# Minibinder swaps against a 23S rRNA methyltransferase

The target was 23S rRNA (uridine(2479)-2'-O)-methyltransferase from Bacteroidia, possibly a single domain of it.

Target sequence: MLSKNKIKYIHSLEQKKTRKEEQVFLAEGPKLVGDLLGHFPCRFLAATSFWLQEHPGIQASEIAEVSQEELSRASLLKTPQQVLAILEQPQYTLNPEFVRQSLCLALDDVQDPGNLGTIIRLADWFGIEHIICSQNTVDVYNPKTIQATMGGIARVKVHYTSLPEFIRSLGDTPVFGTFLDGKYVFFISD

Starting binder: MDYLIIEGKKDGRPYLFILDLKTNEEFIFASGKNEDNSKEEEEKQMSKLPKEIRKYVEDFFKRYS

Predicted starting complex, target first:
């Protein structure tokens, strides 16, 4: 059973300010939620009876068995799914040594949540473990971005920093990028 | 026009990913993938790309053909 207050809280996670204050993010759908539950602590999970029966042993601080109608009211998706989860945001420390250990991707001023999600999915597919974003890049925990990663957010660590300062901290490490008016930079690992 | 271009390898096979940042349209090219796509399908994908990006794709194929 989902209370009106819980539904209101779920909807509030569309707002960056709320996600940042609460240090959580929303994920919806059986495949995505299944991929993420092993990687992020789950504060709240709402799912149909059918889904819960097929996924015993779920670890979450709060679990609600709900009707599909209740999920439809809470969902941020056009096509509501059988499960949604509120997961804790991870705390990552950005270390310049990551560039020396493996290929990293730097993103400057990526504003579209779908594009960021797709880039994370592609990074995951190529085995890129770190993405370094400018501060004005869209919030990775935007619900649209999370959905578009298709689970890549569990394996790709996204950092926000001052790109000029971070690149300067790399010293003489070669930095390569695509030619797109200087918006994107690929880092080459040794 | 703004594009993201990623050149990488998957299972030893070179790939070129192109993302149109305004439309979110994805383009995927693979070296040695002639059997998977018709010549007409490849030309349709190429025709959607600006000349500078098409040249990049052609150079990619030359490096790995």

Every structure and outcome here was a computed prediction, and none came from a lab measurement.

## K10M

The K10M swap lowered predicted affinity relative to the starting design, the first baseline. Binder Lys10, on the first strand, had rested against target Trp125 and hydrogen-bonded to its backbone. A methionine side chain cannot donate such a bond, which may explain the loss, although the mutant could not be placed reliably on the target.

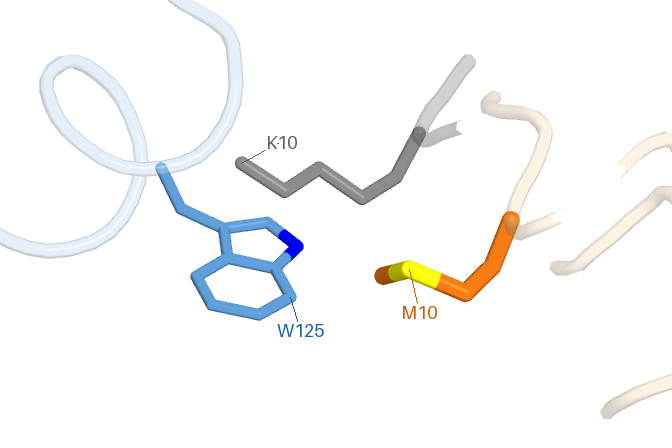
K10M beside target Trp125, with the old side chain in gray, the new one in orange and the target in blue. Here and below, any dashes link polar atoms that lie close in one sampled model; some don't hold up in repeat predictions, and the text doesn't count them.

## K10R and E26K

The mutant with K10R and E26K was predicted to bind worse than the baseline, and its position on the target was uncertain. Binder Glu26, on the third strand, had touched target Thr118 and formed a salt bridge with Arg121. Lysine would put like charges together there, but the swap at position 10 may also have contributed.

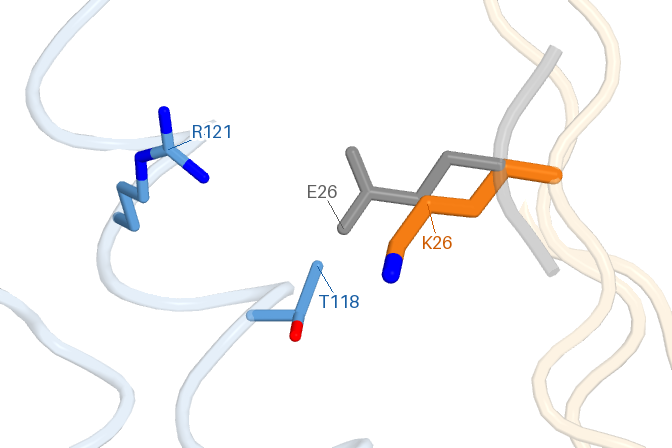
E26K with target Thr118 and Arg121.

## L4F, I6L and L21F

The L4F, I6L and L21F mutant engaged the target far more strongly in the prediction and became the baseline. On the binder's first strand, Phe4 kept the contact with target Ile119 and exchanged Tyr184 for Leu105, while binder Leu6 stayed on target Leu122 and Phe126 but left Phe186. In a binder loop, Phe21 retained the backbone hydrogen bond to target Asn115 and moved from Tyr184 to Ile119.

The aromatic rings plausibly filled this hydrophobic surface better than the leucines had. However, the whole binder shifted, its Asn24 losing a hydrogen bond to target Asp112, and no single swap could be credited.

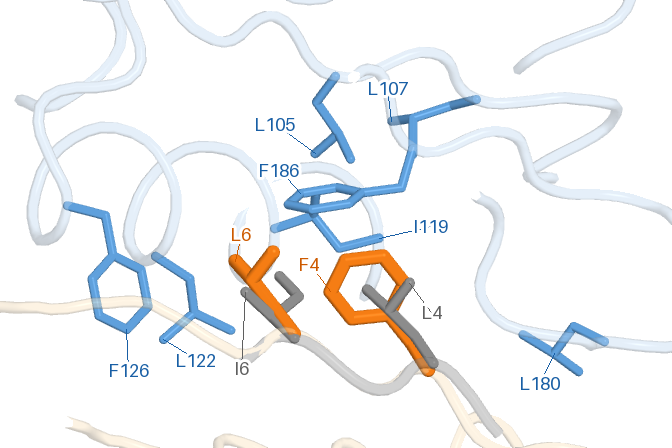
L4F and I6L among target Leu105, Ile119, Leu122, Phe126 and Phe186.

## N24H

N24H left predicted affinity about where it was, and the baseline kept Asn24. At this third-strand position, histidine hydrogen-bonded to target Asn115 as asparagine had, suggesting that either polar side chain could serve.

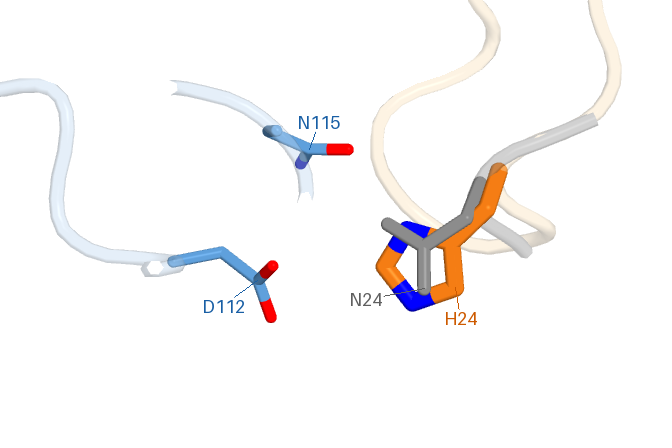
N24H near target Asp112 and Asn115.

## F4I

F4I was expected to bind far worse than the baseline. Binder Phe4 had lain against target Leu105 and Ile119, and no dependable complex emerged without it. Isoleucine is also hydrophobic, but it is shorter and branches near the backbone, so reach and shape probably mattered.

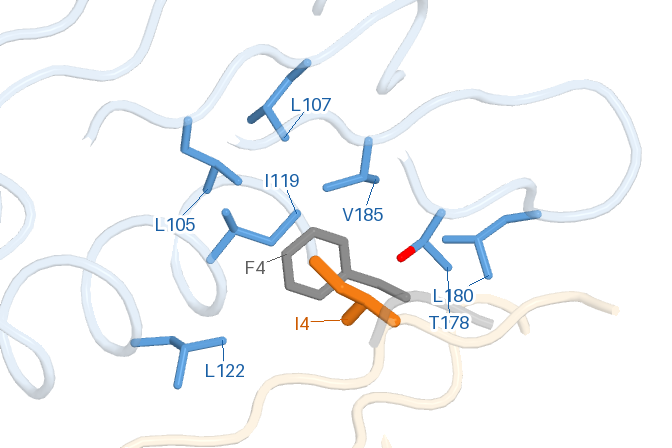
F4I with surrounding target residues, including Leu105, Leu107 and Ile119.

## F17L and D20N

With F17L and D20N, modelled binding was far weaker than the baseline's, and the binder found no convincing placement. On its second strand, Phe17 had contacted target Leu122, Trp125 and Phe126, whereas binder Asp20 had only grazed target Asn115. Losing the ring seemed the likelier cause, though the loss of charge was not tested separately.

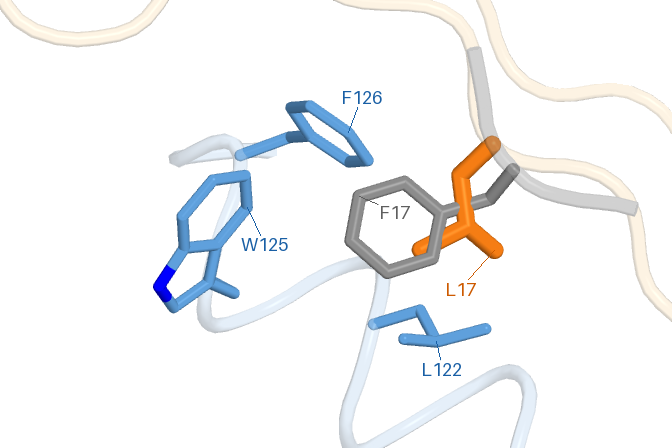
F17L facing target Leu122, Trp125 and Phe126.

## Y3H, Y15R and L19R

Together, Y3H, Y15R and L19R sharply lowered predicted affinity and left the complex poorly defined. Binder Tyr3 had merely brushed target Leu180. On the second strand, binder Tyr15 had leaned on target Phe126, and binder Leu19 on target Asn115 and Thr118. The arginines may have been costly to bury, particularly near the target's positive Arg121.

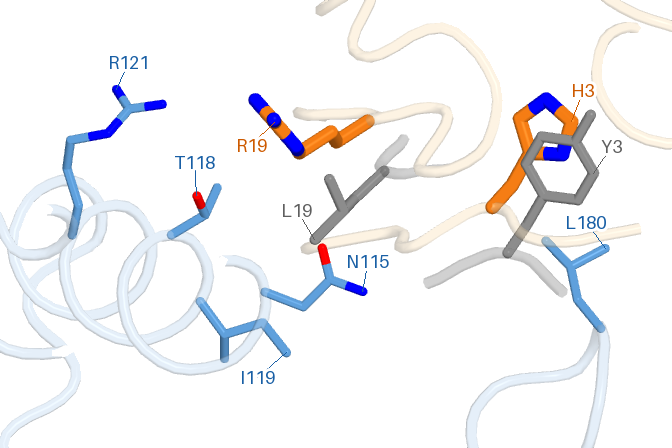
L19R and Y3H with target Asn115, Thr118, Arg121 and Leu180.

## F4M and N24Q

The F4M and N24Q mutant was predicted to bind worse than the baseline. Binder Met4 still reached target Ile119 but no longer Leu105. Binder Gln24 hydrogen-bonded to target Asp112 in place of Asn115, and binder Leu19 also came away from Asn115. The reduced packing at position 4 fitted a preference for phenylalanine, but either swap could have been responsible.

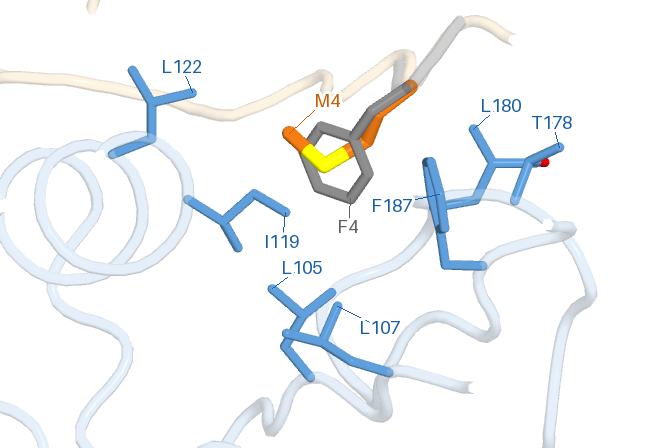
F4M amid target residues including Leu105, Leu107 and Ile119.

## L6Y, F21V and E26R

The mutant combining L6Y, F21V and E26R engaged the target far less strongly in the prediction. It gave no trustworthy structure, so explanations rested on the old contacts. Binder Tyr6 would bring extra bulk and a hydroxyl toward target Leu122 and Phe126, binder Val21 might fall short of target Ile119, and binder Arg26 could not keep the salt bridge to target Arg121.

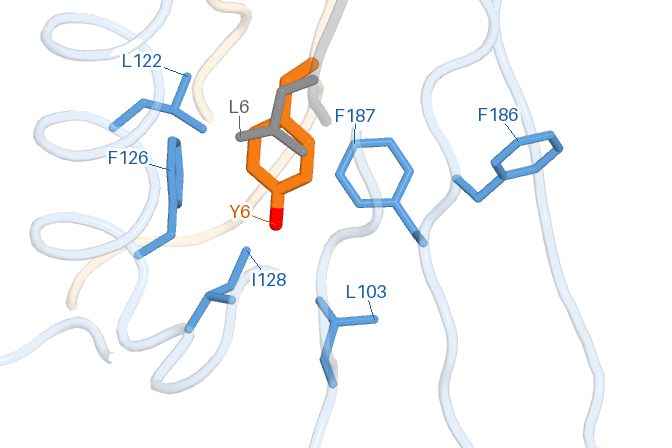
L6Y with target Leu122, Phe126, Phe186 and their neighbors.

## I5L and E26M

I5L with E26M greatly reduced computed affinity. Binder position 5 made no lasting contact with the target before or after. Binder Met26 settled against target Leu122, giving up glutamate's contact with Thr118 and its salt bridge to Arg121. The new hydrophobic contact apparently could not replace the charge pair, although an indirect effect of I5L remained possible.

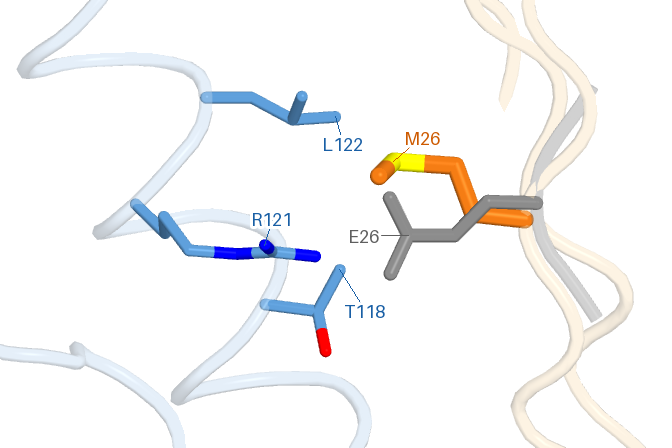
E26M beside target Thr118, Arg121 and Leu122.

## I28L

I28L was predicted to bind better and was carried into the baseline. Binder Ile28, on the third strand, had made no consistent contact, but leucine reached target Trp125. Moving the branch point farther from the backbone probably helped it meet the indole ring. The gain came even though binder Lys10 lost its hydrogen bond to that tryptophan's backbone and binder Phe17 stopped touching the residue.

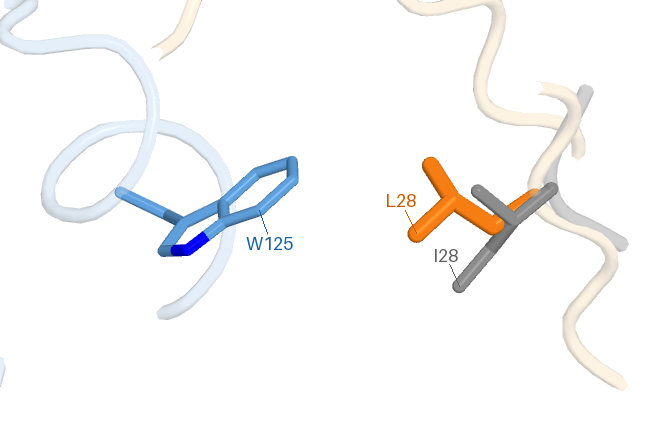
I28L next to target Trp125.

## G8M, K10V and F21S

The G8M, K10V and F21S mutant had far weaker modelled binding than the baseline, with no clear bound arrangement. Serine removed the binder's Phe21 ring from target Asn115 and Ile119, and valine shortened the side chain that had met target Trp125. Binder Gly8 had only skimmed target Phe126, and methionine may have been too large there. These effects could not be separated.

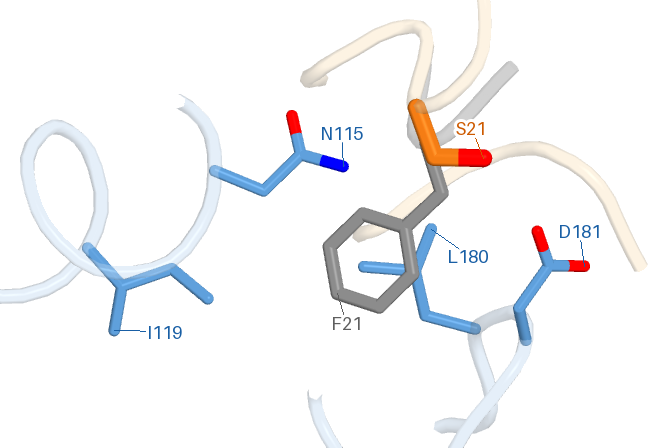
F21S with target Asn115, Ile119, Leu180 and Asp181.

## G8A and R63K

G8A and R63K raised predicted affinity, and both joined the baseline. On the binder's first strand, the new methyl group gave Ala8 a firm contact with target Phe126. Binder position 63, in the second helix, had no stable target contact with either side chain.

Elsewhere, binder Phe4 gained target Leu107, and binder Lys10 recovered its hydrogen bond to the backbone of target Trp125. Target Phe126 picked up binder Lys10 while losing binder Phe17. Filling a small gap seemed to seat the first strand more closely.

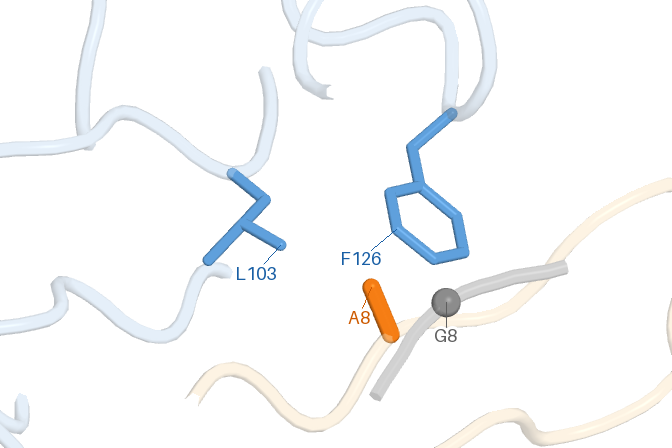
G8A near target Leu103 and Phe126.

## Y3I, F17L and F21L

The Y3I, F17L and F21L mutant was expected to bind far worse than the baseline. Binder Phe21 had by now been touching target Val110, Asn115, Ile119 and Tyr184, and leucine kept only the packing and backbone hydrogen bond with Asn115. Binder Phe4, Leu6 and Leu19 also lost target Leu107, Leu105 and Asn115, respectively.

New contacts did not compensate: binder Ile3 met target Leu180, binder Leu17 added target Phe126, and binder Asn24 hydrogen-bonded to target Thr118. The smaller side chain at position 21 was a plausible cause, but it was not isolated.

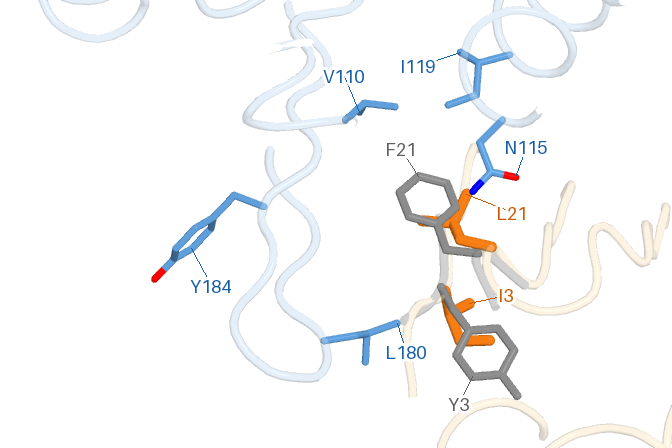
F21L and Y3I with target Val110, Asn115, Ile119, Leu180 and Tyr184.

## A8G

The A8G mutant engaged the target far less strongly than the baseline in the prediction. Glycine hardly reached target Phe126, and binder Met1, Phe4 and Leu6 lost target Leu180, Leu107 and Leu105, respectively. Because binder Lys63 stayed in place, this reversal isolated the alanine and suggested that its methyl group supported packing along the whole strand.

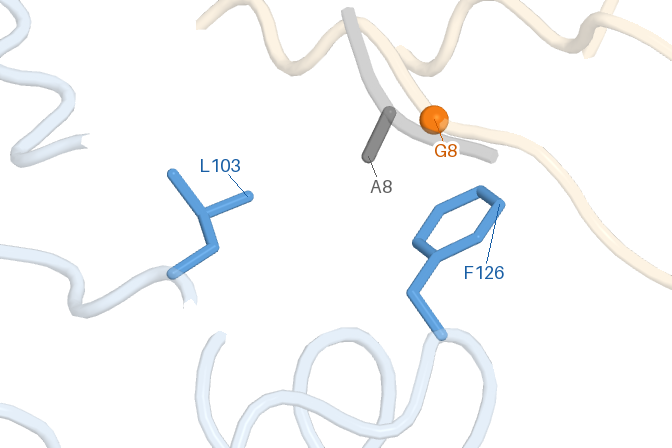
A8G beside target Leu103 and Phe126.

## L19A and N24L

L19A with N24L lowered predicted affinity by a large margin. Binder Leu19 had covered target Asn115, Thr118 and Ile119, and binder Asn24 had hydrogen-bonded to Asn115. Neither replacement held a contact, presumably because alanine was too short and leucine lacked a polar group. Binder Phe4, Leu6 and Phe21 each lost some packing as well, although Phe4 gained target Leu122 and binder Phe17 gained target Phe126.

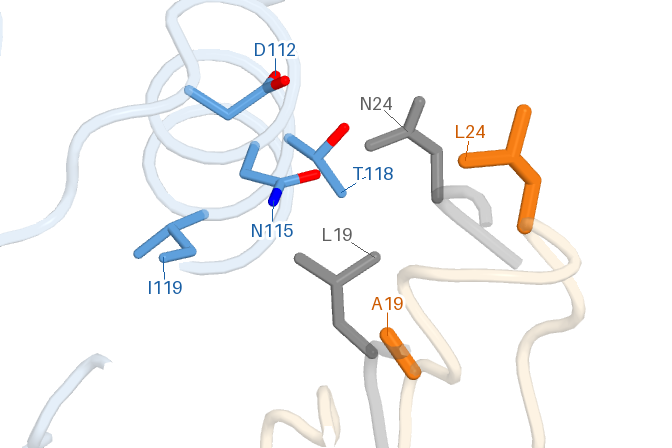
L19A and N24L with target Asp112, Asn115, Thr118 and Ile119.

## L4F, I6L, G8A, L21F, I28L and R63K combined

The best design carried these six swaps. It was predicted to bind far better than the start, with a confidently modelled interface.

Final binder: MDYFILEAKKDGRPYLFILDFKTNEEFLFASGKNEDNSKEEEEKQMSKLPKEIRKYVEDFFKKYS

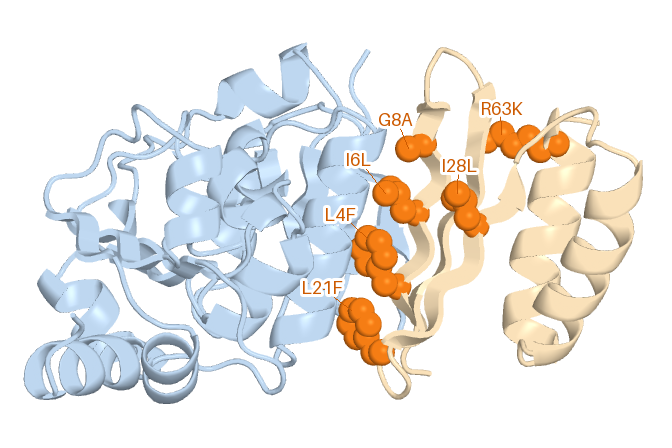
The final complex, with the target in pale blue, the binder in pale orange and side chains that differ from the start as orange spheres.

## What the predictions favored

The predictions favored a closely fitted hydrophobic face on the binder. Phenylalanine suited binder position 4, against target Leu107, Ile119 and Phe186, and position 21, against target Val110, Asn115, Ile119 and Tyr184. Target Phe126 was best served by alanine at binder position 8, and target Trp125 by leucine at position 28. Binder Leu6, Tyr15, Phe17 and Leu19 filled out this face, though they and Phe21 were only ever changed alongside other residues.

The favored polar contacts linked binder Lys10 to the backbone of target Trp125, and binder Glu26 to target Arg121. Target Asn115 took hydrogen bonds from the binder's backbone at position 21 and from asparagine or histidine at position 24.

Single swaps argued against isoleucine at binder position 4, glycine at 8 and methionine at 10. Combined swaps suggested, less directly, avoiding smaller side chains at 17, 19 and 21, arginine within the hydrophobic face, and loss of the negative charge at 26.